# A minibinder against Traorella bis(5'-nucleosyl)-tetraphosphatase

## The starting design

The target was a bis(5'-nucleosyl)-tetraphosphatase from Traorella, possibly a single domain of it, and the binder was a helical protein of 69 residues. Every structure and binding outcome here was computed, not measured.

Target sequence: MEKSCGIILYTNIERKRYYLLIKDERGKIGFPKGHIEKNETELECALRETWEETSIMPDINSKFYKQIQYRLPNGSIKHVVYYLGYFEKQVPTHQQGYEHFEYLLLTYQEAIRALTHDNTKKILLDAESYLNQGWHYSF

Starting binder: MDFLESFRGFSEETLEIHIKFFQKRLKKLEKKAKKNGSTPESRREFRFSLRILRQLVRALRRKRRRRRR

This is the structural model for those sequences.
């Protein structure tokens, strides 16, 4: 059983929402995430991986928490947890001595097409729907 | 990079989350340096992380003062 934790990062530019995606050396496009370590909570893991991979310090949404599970080629189950985080006036870059990513700042429509895996597209849809409901919510 | 403007918009809970994260990170860097010695790169990382932590604490103190009114 493998567990990874990440954060769906978004910002607003000229009143339009953009998501920050990362592209690895193999061309896979997704959200920042990585394996949980001993003595880490899920949130601690998500923050550490986000900091190491992007240097972004987001405002964490306390109500958004989504999981996906899928089977790896070796037959084991991978579990991934995603939080939602807002950032502004921060430029993504990797921490010194860590993996180099290409950073993509994309609208929802661009991001949904760019994401490599369908399960991450579904999670992005959940985030977009959640954020759209937030400003329309009333009794 | 100066994060101070971003931190002023964070909730008290978000500030506490990041403070705990950077406190833990600084302890990790200190432990590493005591065991293996420091490098120019690790010293820069420490100074940068300490600067961030100070900004977070300042933002939290300001938010708590407003709440006490």
């Amino acid at each position: 059983m493998e567990k990874s934790c990440g954060i769906i990062l978004y910002t607003n530019i000229e009143r339009k929402r953009y998501y920050l995606l990362i592209k690895d050396e193999r061309g896979k496009i997704g959200f920042p995430k990585g394996h949980i370590e001993k003595n880490e909570t899920e949130l601690e893991c998500a923050l550490r991986e986000t900091w190491e991979e992007t240097s972004i310090m987001p405002d964490i949404n306390s109500k958004f928490y989504k999981q996906i599970q899928y089977r790896l080629p070796n037959g084991s189950i991978k579990h991934v947890v995603y939080y939602l985080g807002y950032f502004e006036k921060q430029v993504p870059t990797h921490q010194q001595g860590y993996e180099h990513f290409e950073y993509l700042l994309l609208t929802y429509q661009e991001a949904i097409r760019a994401l490599t895996h369908d399960n991450t597209k579904k999670i992005l849809l959940d985030a977009e729907s959640y954020l759209n409901q937030g400003w329309h919510y009333s009794f | 990079m100066d994060f101070l403007e971003s931190f002023r918009g964070f909730s008290e809970e978000t500030l506490e989350i990041h403070i705990k994260f950077f406190q833990k990170r600084l302890k990790k860097l200190e432990k590493k340096a005591k065991k293996n010695g420091s490098t120019p790169e690790s010293r820069r990382e420490f100074r940068f992380s300490l600067r961030i932590l100070r900004q977070l604490v300042r933002a939290l103190r300001r938010k708590r003062r407003r709440r006490r009114r």

The binder's three helices gathered around a hydrophobic patch formed by the target's L43, L47, W51 and M57. Helix 2 lay across it with I17, H18, F21, F22 and R25, while F3 and F7 reached in from helix 1, and F48 and I52 from helix 3. At the rim, the binder's E5 and K24 formed salt bridges with the target's K89 and E44, respectively. Each step mutated the working design, the best so far, and was judged against it.

## The hydrophobic patch

Step 1 was I52→F, replacing a helix 3 side chain that rested on the target's W51 and M57. The variant was predicted to associate far less readily than the working design. No reliable binding pose emerged, perhaps because the larger ring did not fit among the surrounding aromatics.

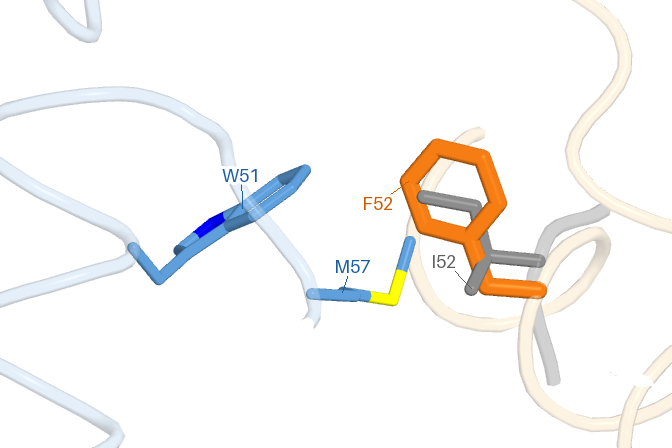
I52→F beside the target's W51 and M57, with the old side chain gray, the new one orange and target residues blue. In every panel, a dashed line is a polar contact in that particular model; the text counts only contacts that most of the models share.

Step 2 combined T14→I and F21→E in helix 2. T14 had hydrogen-bonded to the target's D59, and F21 had covered its L47, R48 and W51. The pair was computed to be severely detrimental to binding, and the complex could not be modelled with confidence. A lost hydrogen bond, a charge on the greasy patch, or both could have been responsible.

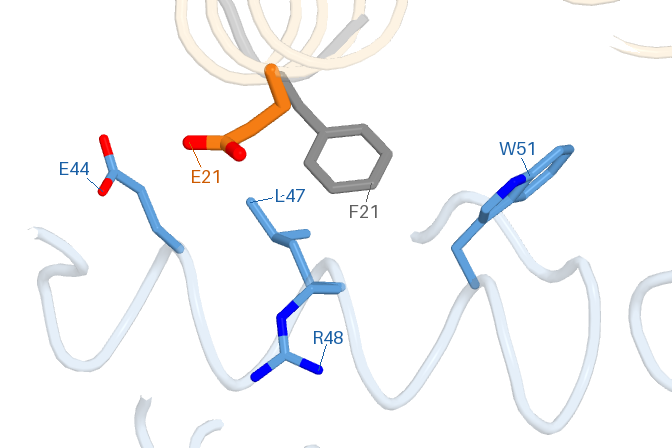
F21→E, overlaid on the earlier pose, near the target's E44, L47, R48 and W51.

## Helix 1 and the loop around Q90

Step 3, F3→A, removed a ring that lay against the target's M57 and Q90. Checked in silico, it looked like a downgrade. A3 made no lasting contact, the binder's S6 lost its hydrogen bond to the target's E88 backbone, and I52 left the target's W51. The ring probably helped seat helix 1.

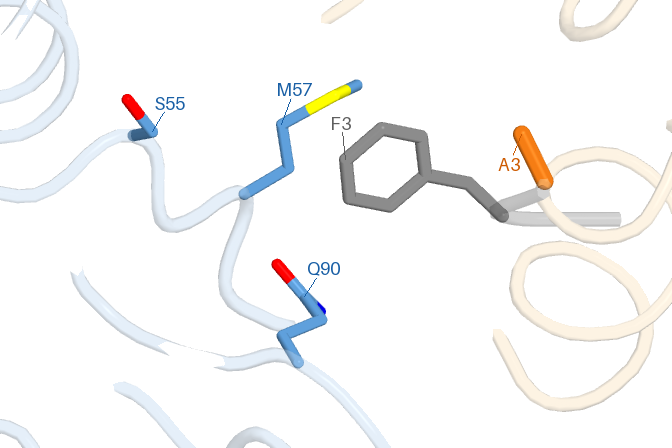
F3→A near the target's S55, M57 and Q90.

Step 4 paired F3→S, at the same site, with K24→I in helix 2. Besides its salt bridge, K24 had hydrogen-bonded to the target's N39 backbone. Association was predicted to be much poorer, with no dependable pose. Serine could not fill the ring's space, nor isoleucine supply lysine's charge, but their shares of the loss were unknown.

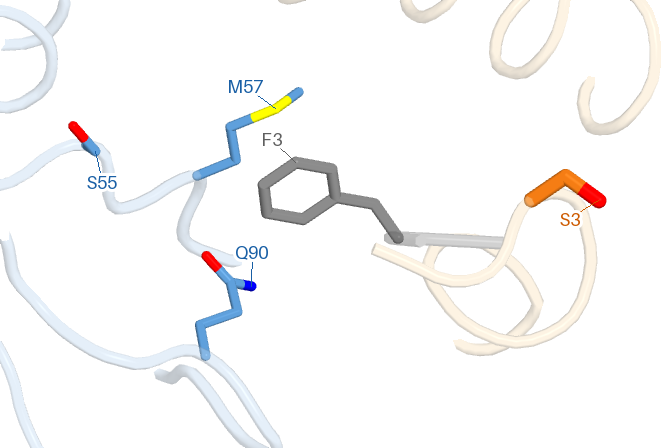
F3→S, overlaid on the earlier pose, near the target's S55, M57 and Q90.

Step 5 made E5→A and S6→A, whose original side chains had engaged the target's K89 and E88 backbone, respectively. For predicted binding, the pair was detrimental. A5 only grazed K89 and A6 settled against the target's Q90, which apparently did not make up for the lost polar bonds.

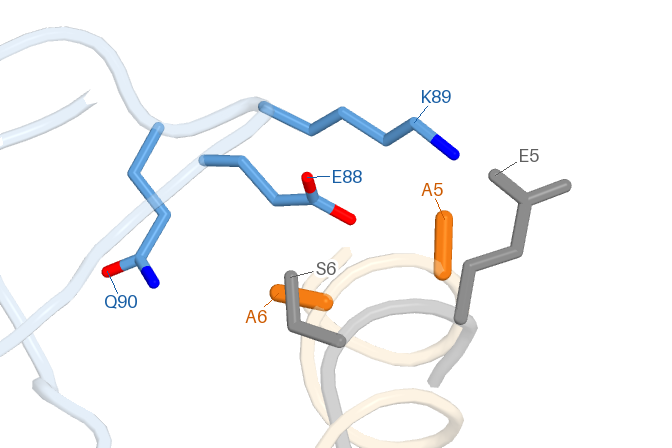
E5→A and S6→A beside the target's E88, K89 and Q90.

## Helix 2 and its neighbours

Step 6 tested F21→D alone, at the ring covering the target's L47, R48 and W51. In silico this was a major downgrade, leaving no credible pose. Like glutamate in step 2, aspartate probably put a charge where a nonpolar surface was needed, despite the target's nearby arginine.

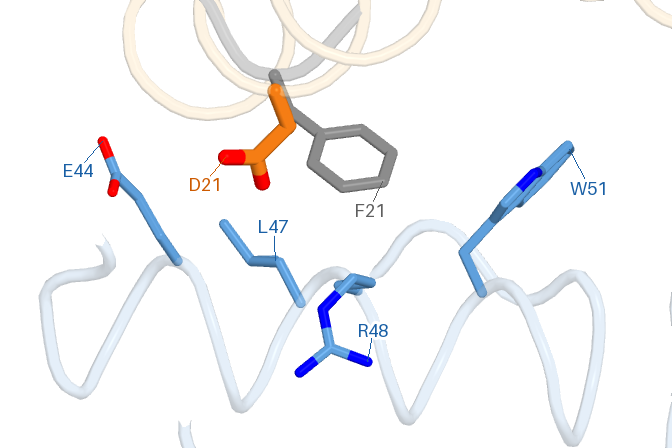
F21→D, overlaid on the earlier pose, near the target's E44, L47, R48 and W51.

Step 7 brought together F3→Y, at the contact with the target's M57 and Q90, and K24→F, at the link to its N39 and E44. The variant was expected to associate less readily. Y3 kept the old packing and added a hydrogen bond to the target's S55 backbone, whereas F24 found no stable partner. Losing the lysine's bonds seemed the likelier cause, although the binder's I52 also slipped off the target's W51.

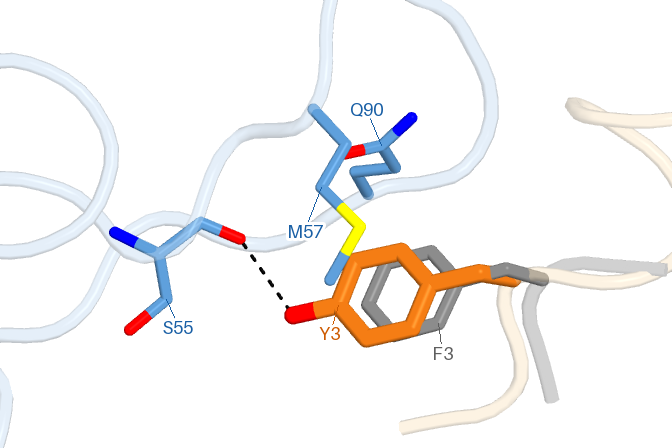
F3→Y beside the target's S55, M57 and Q90.

Step 8, I17→V, shortened a side chain that touched the target's L43. The modelled effect on binding was strongly detrimental. V17 reached both L43 and L47, but the binder's F21 came away from L47 and its I52 from the target's W51. Helix 2 may have resettled, though the contacts did not fully explain so large a loss.

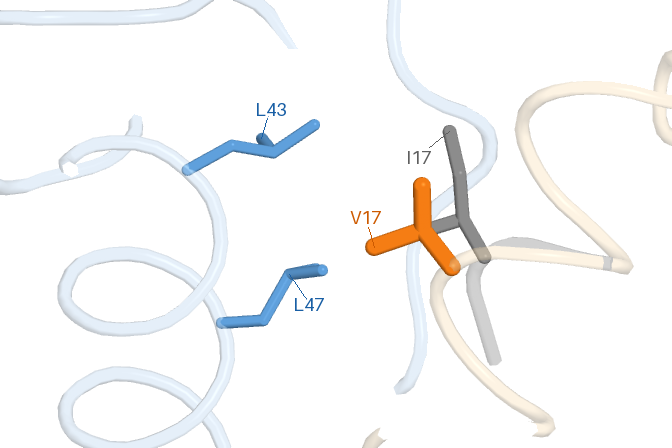
I17→V beside the target's L43 and L47.

Step 9 was R25→Y, where the arginine had leaned on the target's W51. Computationally, it looked like an upgrade, and it became the working design. Y25 kept that contact and the binder's F3 now reached W51 too, although its K28 drew near the like-charged R48 of the target. A ring probably suited the tryptophan better than a flexible, charged chain.

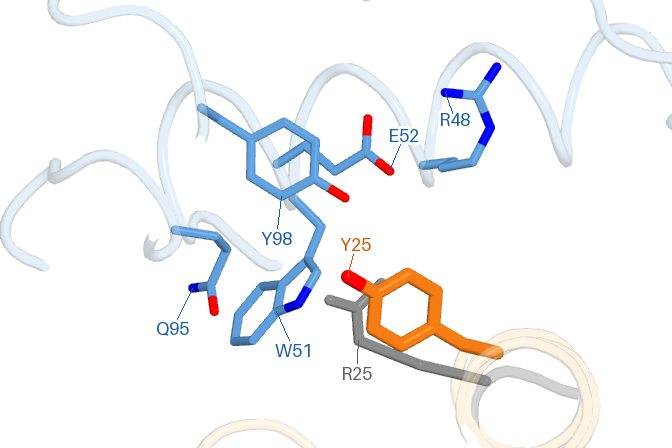
R25→Y among the target's R48, W51, E52, Q95 and Y98.

Step 10 combined M1→Q, at a terminus without steady target contact, and H18→Y, where histidine had touched the target's M57 and hydrogen-bonded to its P58 backbone. The variant was predicted to associate more readily, and both mutations were kept. Q1 met the target's Q90, while Y18 retained the hydrogen bond and spread over L47, M57 and P58. The binder's K28 gained a salt bridge to the target's E52, and T14 let go of the target's D59. Fuller coverage of the patch plausibly helped, but neither mutation was tested alone.

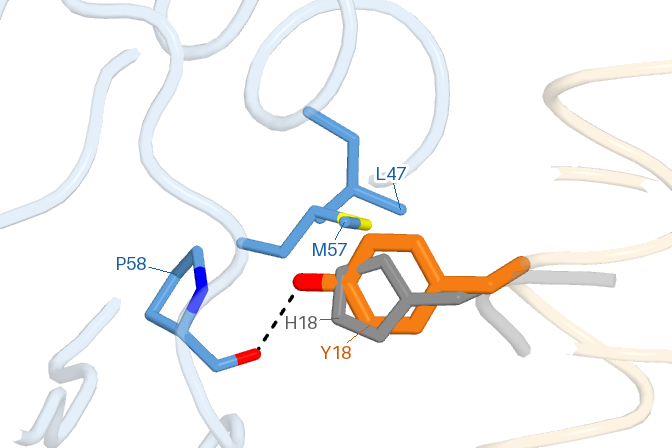
H18→Y beside the target's L47, M57 and P58.

Step 11, K31→R, changed a helix 2 residue with no persistent target contact. It was neutral for predicted binding and was not adopted. R31 also stayed clear of the target, as suited a like-for-like swap outside the interface, though the neighbouring K32 gained a hydrogen bond to the target's Y98.

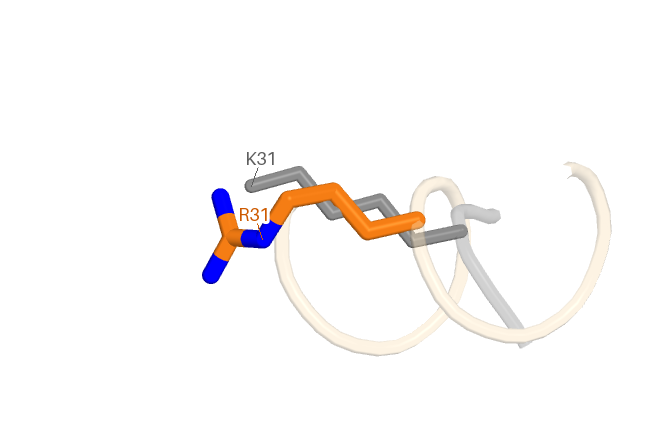
K31→R, with no target residue close enough to draw.

## Helix 3 and the surface around M57

Step 12 was E45→D, at a helix 3 residue then resting on the target's Q96. The calculation indicated a downgrade. D45 merely brushed the target's Q95, and the binder's Y25 and K28 both lost the target's E52. The shorter acid may have unsettled this edge of the interface.

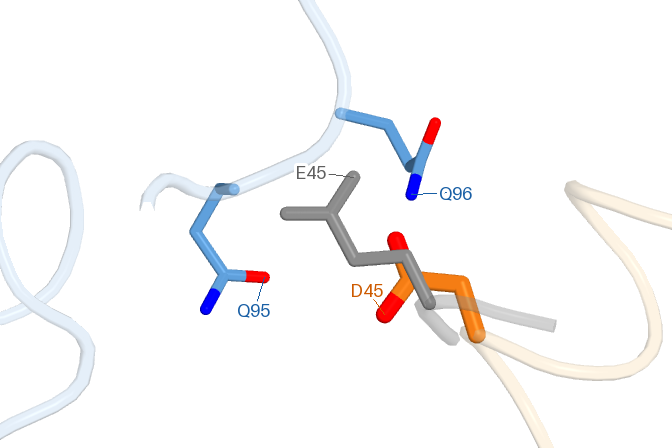
E45→D near the target's Q95 and Q96.

Step 13 joined F3→Y with I52→V. Both old residues had touched the target's W51 and M57, and F3 also its Q90. This variant was modelled as associating more readily and became the working design. Y3 preserved the packing and again bonded to the target's S55 backbone, V52 touched only M57, and Y25 gained the target's R48. The smaller valine may have made room for the hydroxyl, but the credit could not be divided.

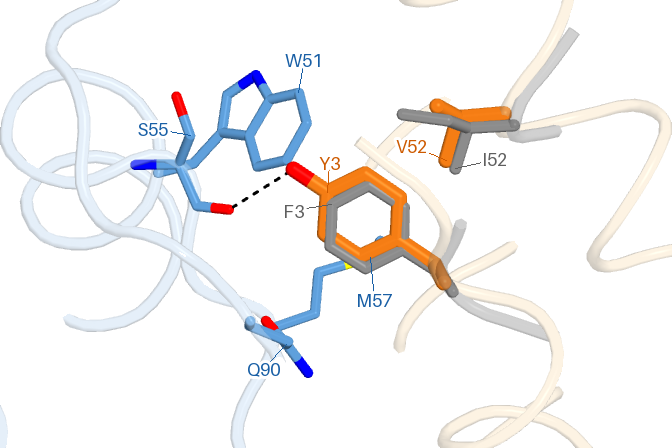
F3→Y and I52→V among the target's W51, S55, M57 and Q90.

Step 14, F22→W, enlarged a helix 2 ring lying on the target's W51 and M57. For binding, it was predicted to be detrimental. W22 kept both partners and T14 regained the target's D59, but the binder's E5, F21 and Y25 lost the target's K89, W51 and R48, respectively. The extra bulk probably nudged the binder out of position.

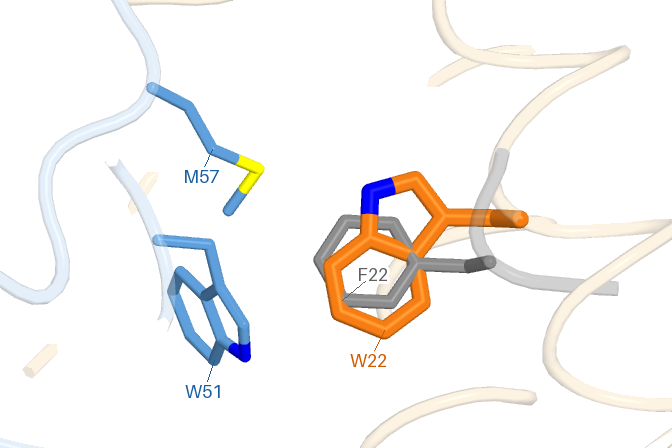
F22→W beside the target's W51 and M57.

## Helix 1 and the loop after it

Step 15 was E5→L, replacing the partner of the target's K89. In silico, it looked like a large downgrade. L5 made no sustained contact and the pose shifted, pulling the binder's Q1 off the target's Q90 and V91, and Y3 off its W51. Together with step 5, this suggested that the salt bridge helped anchor helix 1.

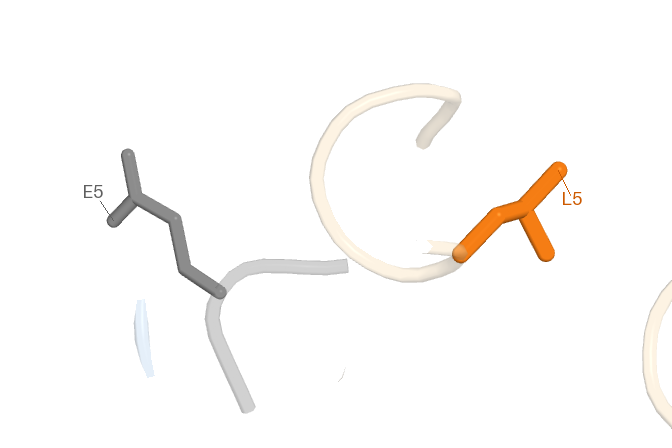
E5→L, with the old binder overlaid on the new pose and no target residue close enough to draw.

Step 16, F10→Y, altered a loop residue resting on the target's P58 and D59. The variant was predicted to associate about as readily and was not kept. Y10 added hydrogen bonds to the target's M57 backbone and Q90, while the binder's Q1 lost its packing on Q90, so the effects may have cancelled.

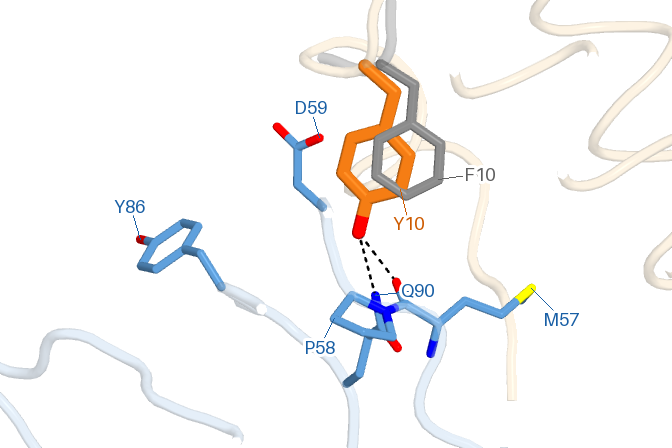
F10→Y among the target's M57, P58, D59, Y86 and Q90.

## The overall best design

The best design came from step 13 and carried M1→Q, F3→Y, H18→Y, R25→Y and I52→V. It was predicted to bind far better than the start, with a confidently modelled interface.

Final binder: QDYLESFRGFSEETLEIYIKFFQKYLKKLEKKAKKNGSTPESRREFRFSLRVLRQLVRALRRKRRRRRR

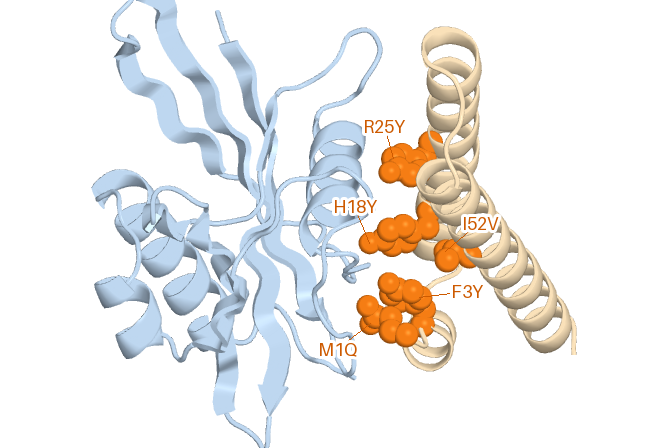
The final complex, with the target pale blue, the binder pale orange and the mutated side chains as orange spheres.

## What the target wants

The predictions favored aromatic cover over the target's L47, W51 and M57, supplied by binder positions 3, 18, 21, 22 and 25. Phenylalanine suited 21 and 22, and tyrosine suited 25. Tyrosines at 3 and 18, each introduced alongside another mutation, combined packing with hydrogen bonds to the target's backbone. Isoleucine was preferred to valine at 17, a modest aliphatic side chain fitted 52, and either phenylalanine or tyrosine served at 10.

At the rim, the models favored keeping the binder's E5 against the target's K89, as well as glutamate at 45. K24 against the target's E44 also seemed worth keeping, though it was never changed alone. They disfavored acids at 21, small residues at 3, and larger rings at 22 or any of phenylalanine's bulk at 52.